A tryptophan sits in a loop of this target, the molecular chaperone DnaJ from the Telluria group, at one edge of a site that extends across a β-sheet and onto a helix. Our binder is a 63-residue miniprotein. All the structures and outcomes here come from computation, so real binding may differ.

Target sequence: MKRFAIPLAAALTLAGAAHAQAQSADAPRPLGYTRVADALSALQKAPDAKVTHPDGWTVITVPKPELAVWSFVPKEHDAYPAVVRRLIRKTDKGTFVEMKVLCEAKQEPCRKLALQFQQMTAQMQQALAR

Starting binder: MSEEEEEEEIEEEEENTESGVTYFFYFRTRIESGLSEEALAEILESSLTFSEFLKALRKALKQ

Co-folded model of the target and the binder:
Amino acid sequence: MKRFAIPLAAALTLAGAAHAQAQSADAPRPLGYTRVADALSALQKAPDAKVTHPDGWTVITVPKPELAVWSFVPKEHDAYPAVVRRLIRKTDKGTFVEMKVLCEAKQEPCRKLALQFQQMTAQMQQALAR
Amino acid sequence: MSEEEEEEEIEEEEENTESGVTYFFYFRTRIESGLSEEALAEILESSLTFSEFLKALRKALKQ
Repeated sequence: MKRFAIPLAAALTLAGAAHAQAQSADAPRPLGYTRVADALSALQKAPDAKVTHPDGWTVITVPKPELAVWSFVPKEHDAYPAVVRRLIRKTDKGTFVEMKVLCEAKQEPCRKLALQFQQMTAQMQQALAR
Repeated sequence: MSEEEEEEEIEEEEENTESGVTYFFYFRTRIESGLSEEALAEILESSLTFSEFLKALRKALKQ
């Protein structure tokens, strides 16, 4: 099989190409998965993971090494299959919520999902700053 | 003002595979909170829809 991603971007994920990948807390944490089903299967089996099913979603919280909450959309969702990871990154420049989405649906539902979570994350930031 | 850390725009990438196209999105924002990781996790776990998000916010603000 072809090495995928290779040529460029990929290489490492697009940015990975920059030596900076190795640099520091500023680099985004890779998701570690390219398929939603693989992420779901692996995370449900993780020994320290907390798995819940609110409103048909599967939500998996992995507390270490950095707190991550993985939210898998239910089958009925227009962006199914998809997962949103929100990761708490504590750095020397502050604490960040770092969001990544992996979505295998059509582009518009995937974009809508990502924007909804972006909006909720930004509103969370504003509410907590008060 | 337009500091690097203001990533207000979400980043999108796509990857072609045999089974279709996969989309990746990235966004990061700074939070200033003294909440414990447990409290942050609870908020994130509850923030799946706008309705649950509002409930989680109200709960957090009462504390």

The binder's second strand, around positions 22 to 30, pairs with the target's sheet, and two binder helices cover the surface alongside. We compare each candidate with the baseline, the best design so far. Mutated residues always belong to the binder, and the partners they touch belong to the target.

We begin with Ser19→Tyr + Thr22→Val + Glu32→Lys. Ser19, in a loop, hydrogen-bonds to Arg35. Thr22, on the pairing strand, only grazes Leu102, Glu104 and their neighbours, while Glu32, in another loop, brushes Leu128. Is this a stronger or weaker predicted binder?

Result: Stronger, and all three mutations enter the baseline. Tyr19 lies against Arg35, Val22 settles onto Leu102 and Glu104, and Lys32 stays peripheral. Added nonpolar contact may explain the gain, though we cannot credit any single mutation.

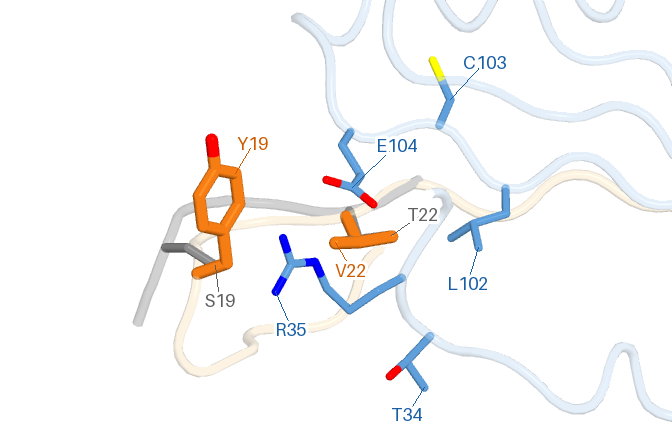
Thr22→Val and Ser19→Tyr near the target's Arg35, Leu102 and Glu104, with old side chains gray, new ones orange and target residues blue. These views use one predicted model apiece and draw its polar contacts as dashes; the text goes by what most predictions agree on, which may be fewer bonds.

Now take Lys32→Leu + Glu45→Val. Lys32 hardly reaches the target, but Glu45, in the first helix, rests on Val59 and Val69, forms a salt bridge with Lys50 and hydrogen-bonds to Thr61. Does this improve or spoil predicted binding?

Result: It seems to do neither, so the baseline stands. Val45 gives up the polar interactions but still meets both valines, which suggests that packing is enough here. Leu32 remains marginal.

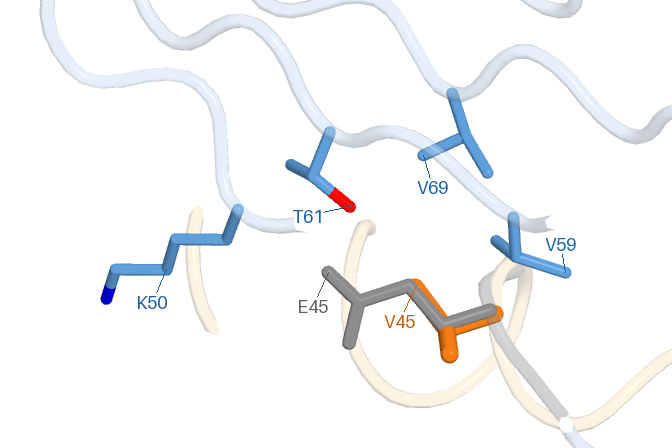
Glu45→Val beside the target's Lys50, Val59, Thr61 and Val69.

Consider Tyr19→Phe + Leu54→Phe. Tyr19 leans on Arg35, and Leu54, in the second helix, skims Gln123. What is the expected consequence for binding?

Result: Essentially unaltered binding, and we keep the baseline. Phe19 has no stable partner and Phe54 still only skims Gln123, so the Arg35 contact looks dispensable.

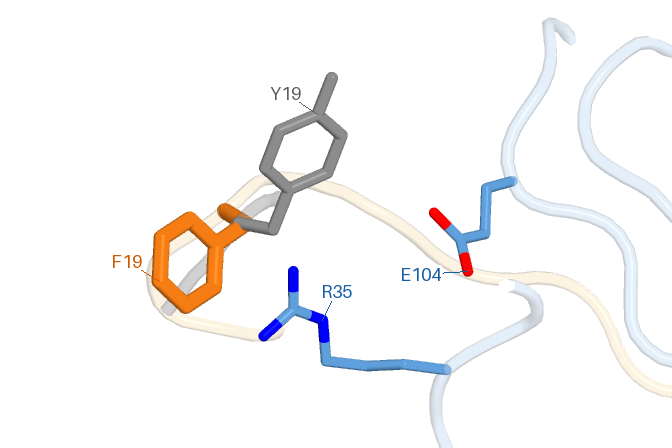
Tyr19→Phe near the target's Arg35 and Glu104.

Next is Phe50→Leu + Leu61→Asn, both in the second helix. Phe50 covers Gln119, Met120 and Gln123, and Leu61 touches Leu128. Where does this candidate land relative to the baseline?

Result: On par in the prediction, and it is not adopted. Leu50 retains only Gln123, and Asn61 nearly loses Leu128. These contacts apparently contribute little.

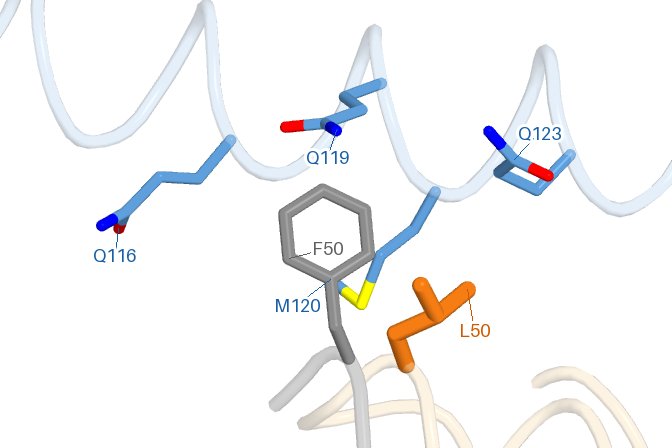
Phe50→Leu opposite the target's Gln119, Met120 and Gln123.

Turn to Tyr19→Trp + Phe25→Ile + Phe27→Met. Tyr19 rests on Arg35. On the pairing strand, Phe25 fits among Val101, Cys110, Arg111 and Ala114, and Phe27 among Met99, Gln118 and Thr121. How does predicted affinity change?

Result: It falls sharply. Trp19 keeps Arg35 and the backbone pairing survives, but Ile25 loses Cys110 and Arg111, and Met27 loses Thr121. The two rings probably fill the space between the target's sheet and helix better than these replacements can.

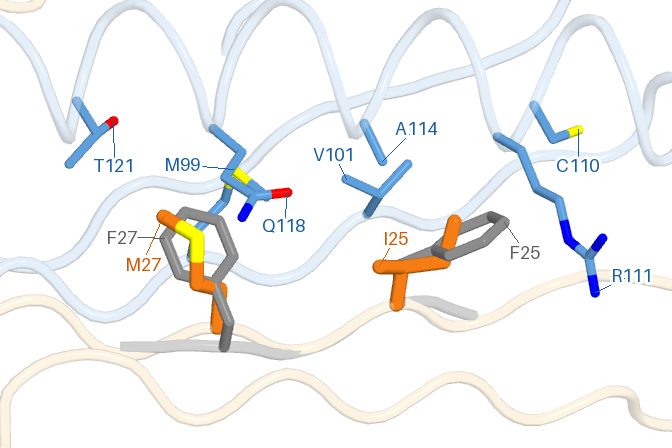
Phe25→Ile and Phe27→Met among the target's Met99, Val101, Cys110, Arg111 and Thr121.

Try Glu12→Tyr + Tyr23→Ile + Leu40→Val. Glu12, on the first strand, forms a salt bridge with Arg111 and a hydrogen bond with Gln107. Tyr23 pairs its backbone with Cys103 and lies on Gln107 and Cys110, while Leu40, in the first helix, grazes Ile88, Met124 and Leu128. Should we expect a stronger or weaker binder?

Result: Weaker. Ile23 keeps the same partners and Val40 makes firmer contact with Ile88 and Met124, but Tyr12 holds only Gln107. Losing the charge pair with Arg111 is one plausible cost.

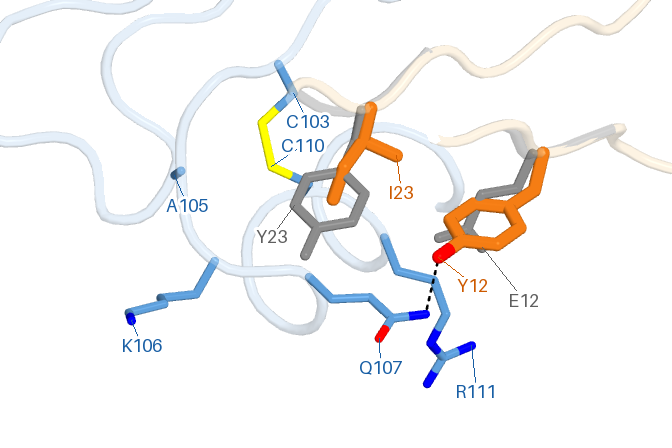
Tyr23→Ile and Glu12→Tyr by the target's Cys103, Gln107, Cys110 and Arg111.

Suppose we make Tyr23→Val + Leu35→Trp + Glu45→Leu. Tyr23 touches Cys103, Gln107 and Cys110, the loop residue Leu35 rests on Leu128, and Glu45 meets Lys50, Val59, Thr61 and Val69. Does this tend to help or harm modelled binding?

Result: It harms it severely. The binder can no longer be placed on the target with confidence, so there are no contacts to explain the loss or single out a mutation.

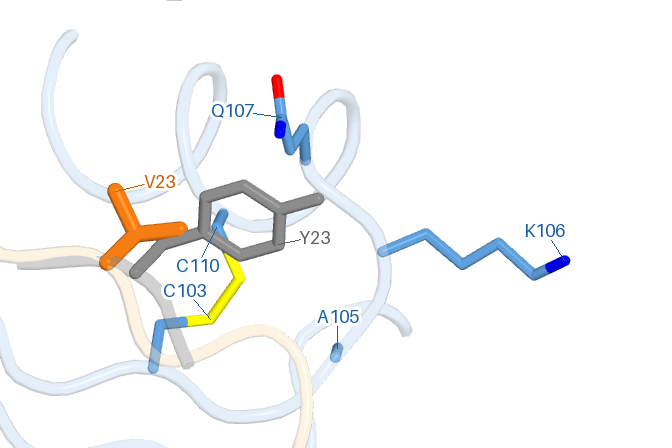
Tyr23→Val at the target's Cys103, Gln107 and Cys110.

Our next candidate is Tyr19→Asn + Phe25→Tyr + Thr29→Phe. Tyr19 contacts Arg35, Phe25 sits among Val101, Cys110, Arg111 and Ala114, and Thr29 pairs its backbone with Val97. What do we expect this to do to binding?

Result: Predicted binding is reduced. Asn19 slips from Arg35, yet Tyr25 adds a hydrogen bond to the Arg111 backbone, and Phe29 reaches the target helix from Gln118 to Gln125. Meanwhile the binder's Phe50 and Phe53 lose Met120, so the extra bulk may disturb the fit elsewhere.

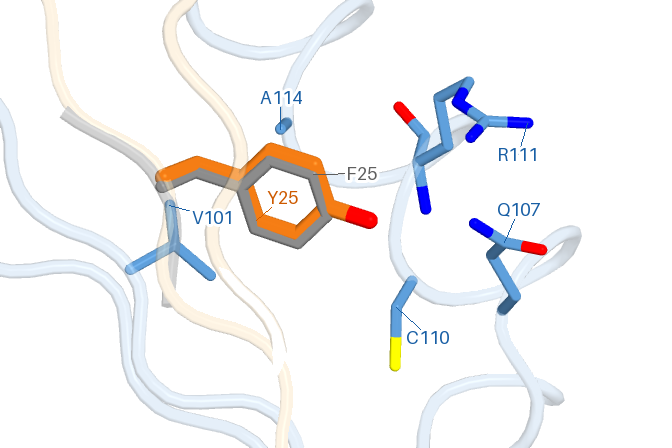
Phe25→Tyr among the target's Val101, Cys110, Arg111 and Ala114.

Look at Glu12→Asp + Ile31→Val + Glu37→Phe. Glu12 engages Gln107 and Arg111. Ile31, just past the strand, touches Thr95 and Val97, and Glu37, in the first helix, meets Leu67 and forms a salt bridge with Lys90. Does the prediction put this above or below the baseline?

Result: Below it. Asp12 keeps its salt bridge but loses Gln107 and the packing against Arg111, perhaps because it is too short. Val31 trades side-chain contact with Thr95 for Leu128, and Phe37 lies on Ile88 and Lys90 without a charge pair. Any of these could contribute.

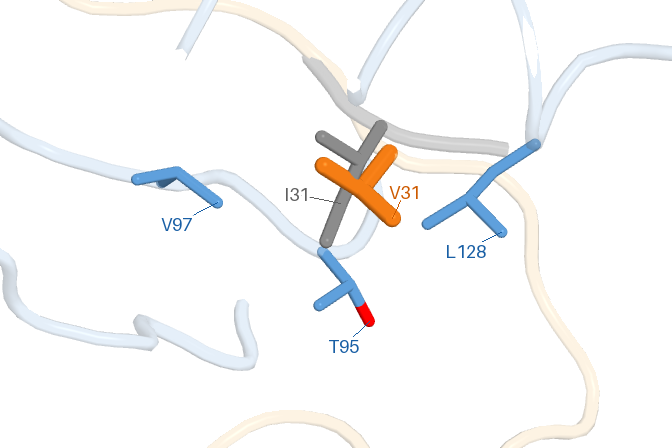
Ile31→Val near the target's Thr95, Val97 and Leu128.

Now for Leu44→Glu + Leu48→Ile + Glu52→Gln. Leu44, in the first helix, nestles among Val69, Arg86, Ile88 and Met124. Leu48, in the following loop, lies on Pro54, Val59 and our opening tryptophan, Trp57, while Glu52 has no steady partner. What happens to computed affinity?

Result: It falls. Glu44 gains a salt bridge with Arg86 but abandons the hydrophobic residues around it, Ile48 loses Val59, and Gln52 merely brushes Asp55. A charge probably compensates poorly for leucine in so nonpolar a patch.

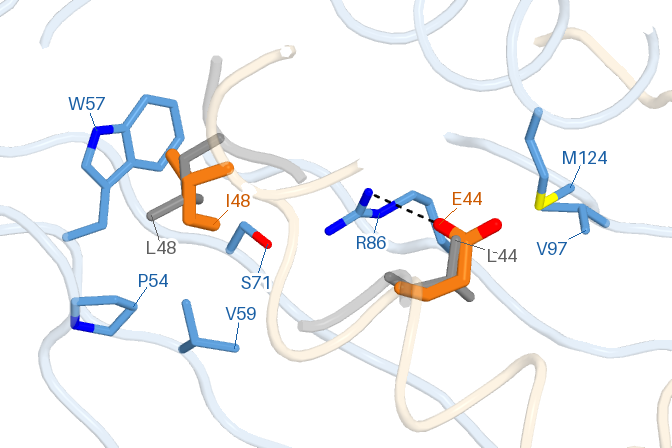
Leu48→Ile and Leu44→Glu against the target's Trp57, Val59, Arg86 and Met124.

Take Phe25→Lys + Phe50→Tyr. Phe25 spans Val101, Cys110, Arg111 and Ala114, and Phe50 lies along Gln119, Met120 and Gln123. Is the predicted binding stronger or weaker?

Result: Weaker. Lys25 hydrogen-bonds to Gln118 but leaves Cys110 and Arg111, and Tyr50 keeps only Gln123, now with a hydrogen bond. Since a candidate with leucine at 50 held level, the likelier cause is putting a flexible positive charge where a ring lay beside Arg111.

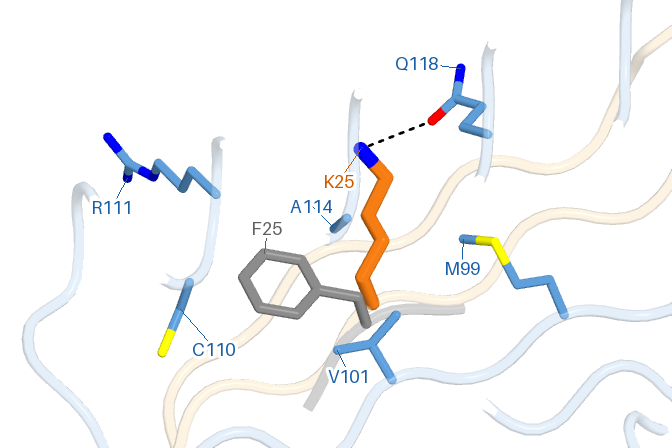
Phe25→Lys near the target's Val101, Cys110, Arg111 and Gln118.

Consider Glu52→Gly + Phe53→Leu, in the second helix. Glu52 makes no lasting contact, while Phe53 presses on Met120, Gln123 and Met124. Does this improve or spoil predicted binding?

Result: It improves it greatly, and both mutations join the baseline. Gly52 has no partner, and Leu53 keeps Met120 and Gln123 but releases Met124. Elsewhere the binder's Leu40 now meets Met124, its Ile43 meets Leu128, and its Ser47 gains a backbone hydrogen bond with Arg86. A smaller side chain may let the helices seat more closely, although we cannot separate its effect from the glycine's.

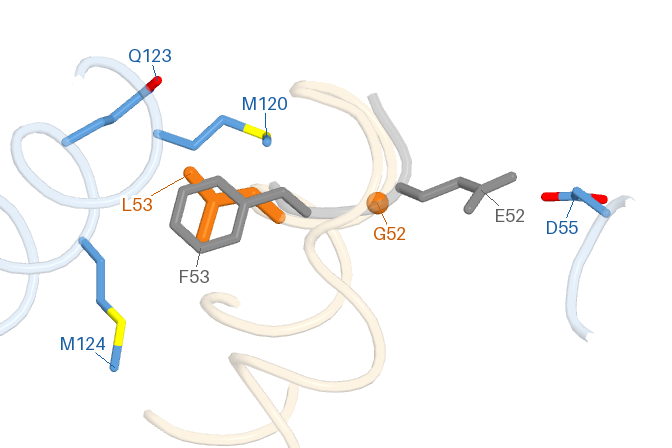
Phe53→Leu and Glu52→Gly by the target's Met120, Gln123 and Met124.

Next comes Glu9→Leu + Thr29→Val. Glu9, in a loop, grazes Gln118, and Thr29 pairs with the Val97 backbone. What is the modelled effect on binding?

Result: Binding is expected to stay much the same, and the baseline remains. Leu9 is still peripheral, while Val29 keeps the pairing and touches Gln125. Valine is close to threonine in shape, which may be why it is tolerated.

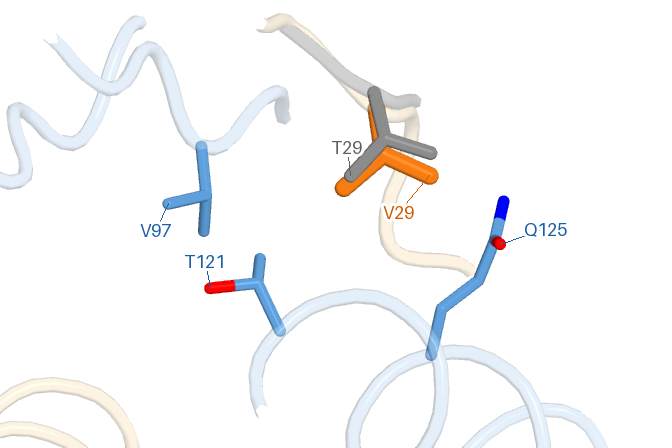
Thr29→Val near the target's Val97, Thr121 and Gln125.

Try Val22→Met + Phe27→Tyr + Ile31→His. Val22 touches Glu104, Phe27 now sits among Met99, Phe117, Gln118 and Thr121, and Ile31 rests on Val97 and Gln125. Where does this land against the baseline?

Result: Below it in the prediction. Met22 adds Thr34 and Leu102, but Tyr27 loses Phe117, and His31 loses Val97 while hydrogen-bonding to Gln125. The more polar side chains at 27 and 31 may suit those hydrophobic partners less well.

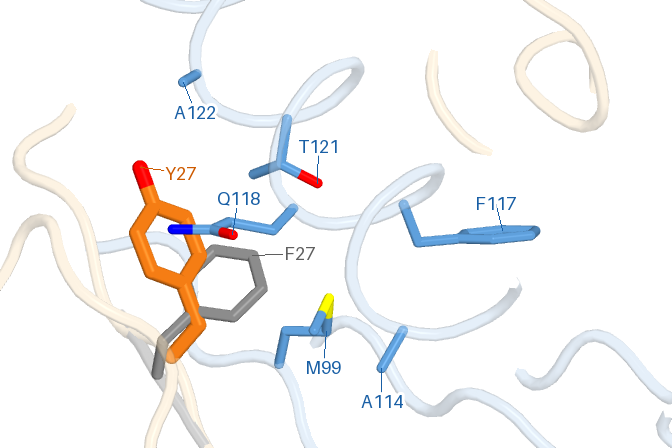
Phe27→Tyr among the target's Met99, Phe117, Gln118 and Thr121.

Suppose we make Tyr23→Asn + Glu37→Ala + Leu53→Val. Tyr23 covers Gln107 and Cys110, Glu37 lies against Lys90, and Leu53 touches Met120 and Gln123. How does predicted affinity respond?

Result: It drops steeply. Asn23 loses Gln107, Ala37 scarcely reaches Lys90, and Val53 loses Gln123. All three side chains shrink, so the cost may be shared, and valine is also less comfortable in a helix than leucine.

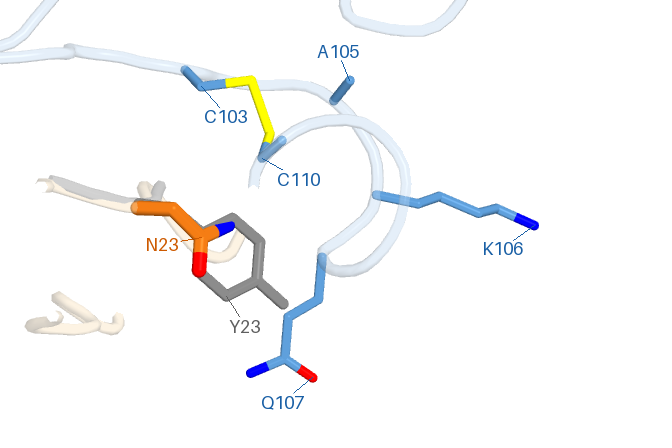
Tyr23→Asn beside the target's Cys103, Gln107 and Cys110.

Turn to Glu8→Leu + Arg28→Met. Glu8, in a loop, brushes Gln118, and Arg28, on the pairing strand, lies across Phe96 and Glu98. Do we expect a stronger or weaker binder?

Result: Neither, as it is predicted to be about level with the baseline, which we keep. Leu8 gains a backbone hydrogen bond with Gln118, and Met28 retains both partners. Position 28 seems to rely more on a long side chain than on its charge.

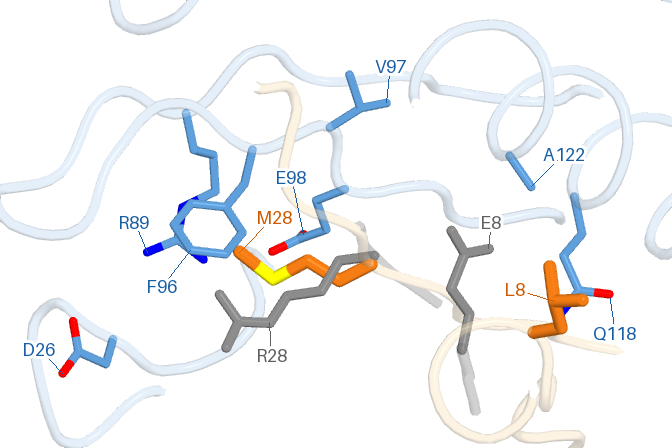
Arg28→Met and Glu8→Leu near the target's Phe96, Glu98 and Gln118.

Now take Glu14→Val + Glu45→Gln + Leu53→Ile. Glu14, on the first strand, skims Gln107. Glu45 rests on Val59 and Val69 and hydrogen-bonds to Thr61, and Leu53 meets Met120 and Gln123. Does this help or harm predicted binding?

Result: It harms it badly. Val14 has no steady partner, Gln45 keeps Thr61 but leaves both valines, and Ile53 exchanges Gln123 for Met124. The lost packing at 45 and a β-branched residue in the helix at 53 are both plausible causes.

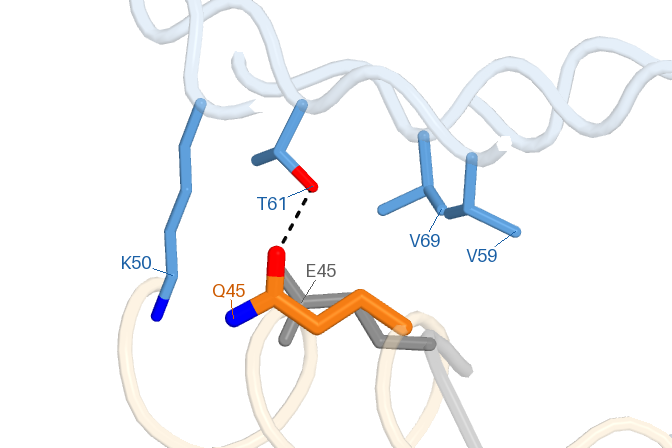
Glu45→Gln beside the target's Val59, Thr61 and Val69.

The best design overall therefore carries Ser19→Tyr + Thr22→Val + Glu32→Lys + Glu52→Gly + Phe53→Leu. It is predicted to bind far better than the start, with a confidently modelled interface.

Final binder: MSEEEEEEEIEEEEENTEYGVVYFFYFRTRIKSGLSEEALAEILESSLTFSGLLKALRKALKQ

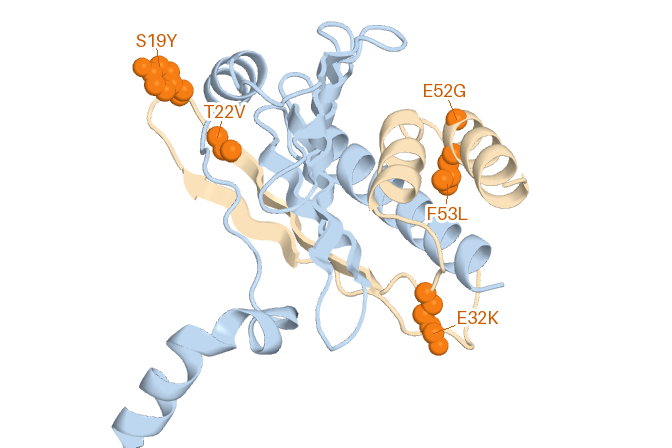
The final complex, with the target pale blue, the binder pale orange and side chains that differ from the start shown as orange spheres.

So what does this target want? The predictions favor a binder strand whose backbone pairs with the target from Thr95 to Cys103, carrying tyrosine at 23 and phenylalanines at 25 and 27 to pack against the target's helix. Beside it, they favor glutamate at binder position 12, reaching both Gln107 and Arg111, and isoleucine at 31 over Val97.

On the helical side, they favor binder leucines at 44, among Val69, Ile88 and Met124, and at 48, against Trp57 and Val59. Position 45 appears to need packing on the target's Val59 and Val69 more than a charge. Leucine at 53, together with glycine at 52, gives the largest predicted gain. Binder positions 8, 9, 28, 32, 50, 54 and 61 look more forgiving.

The predictions argue against shrinking the strand's aromatic residues or making those at 25 and 27 more polar, and against a bulky ring at 29, a charge at 44 or β-branching at 53. Each of these was tried alongside other mutations, so the warnings remain inferences.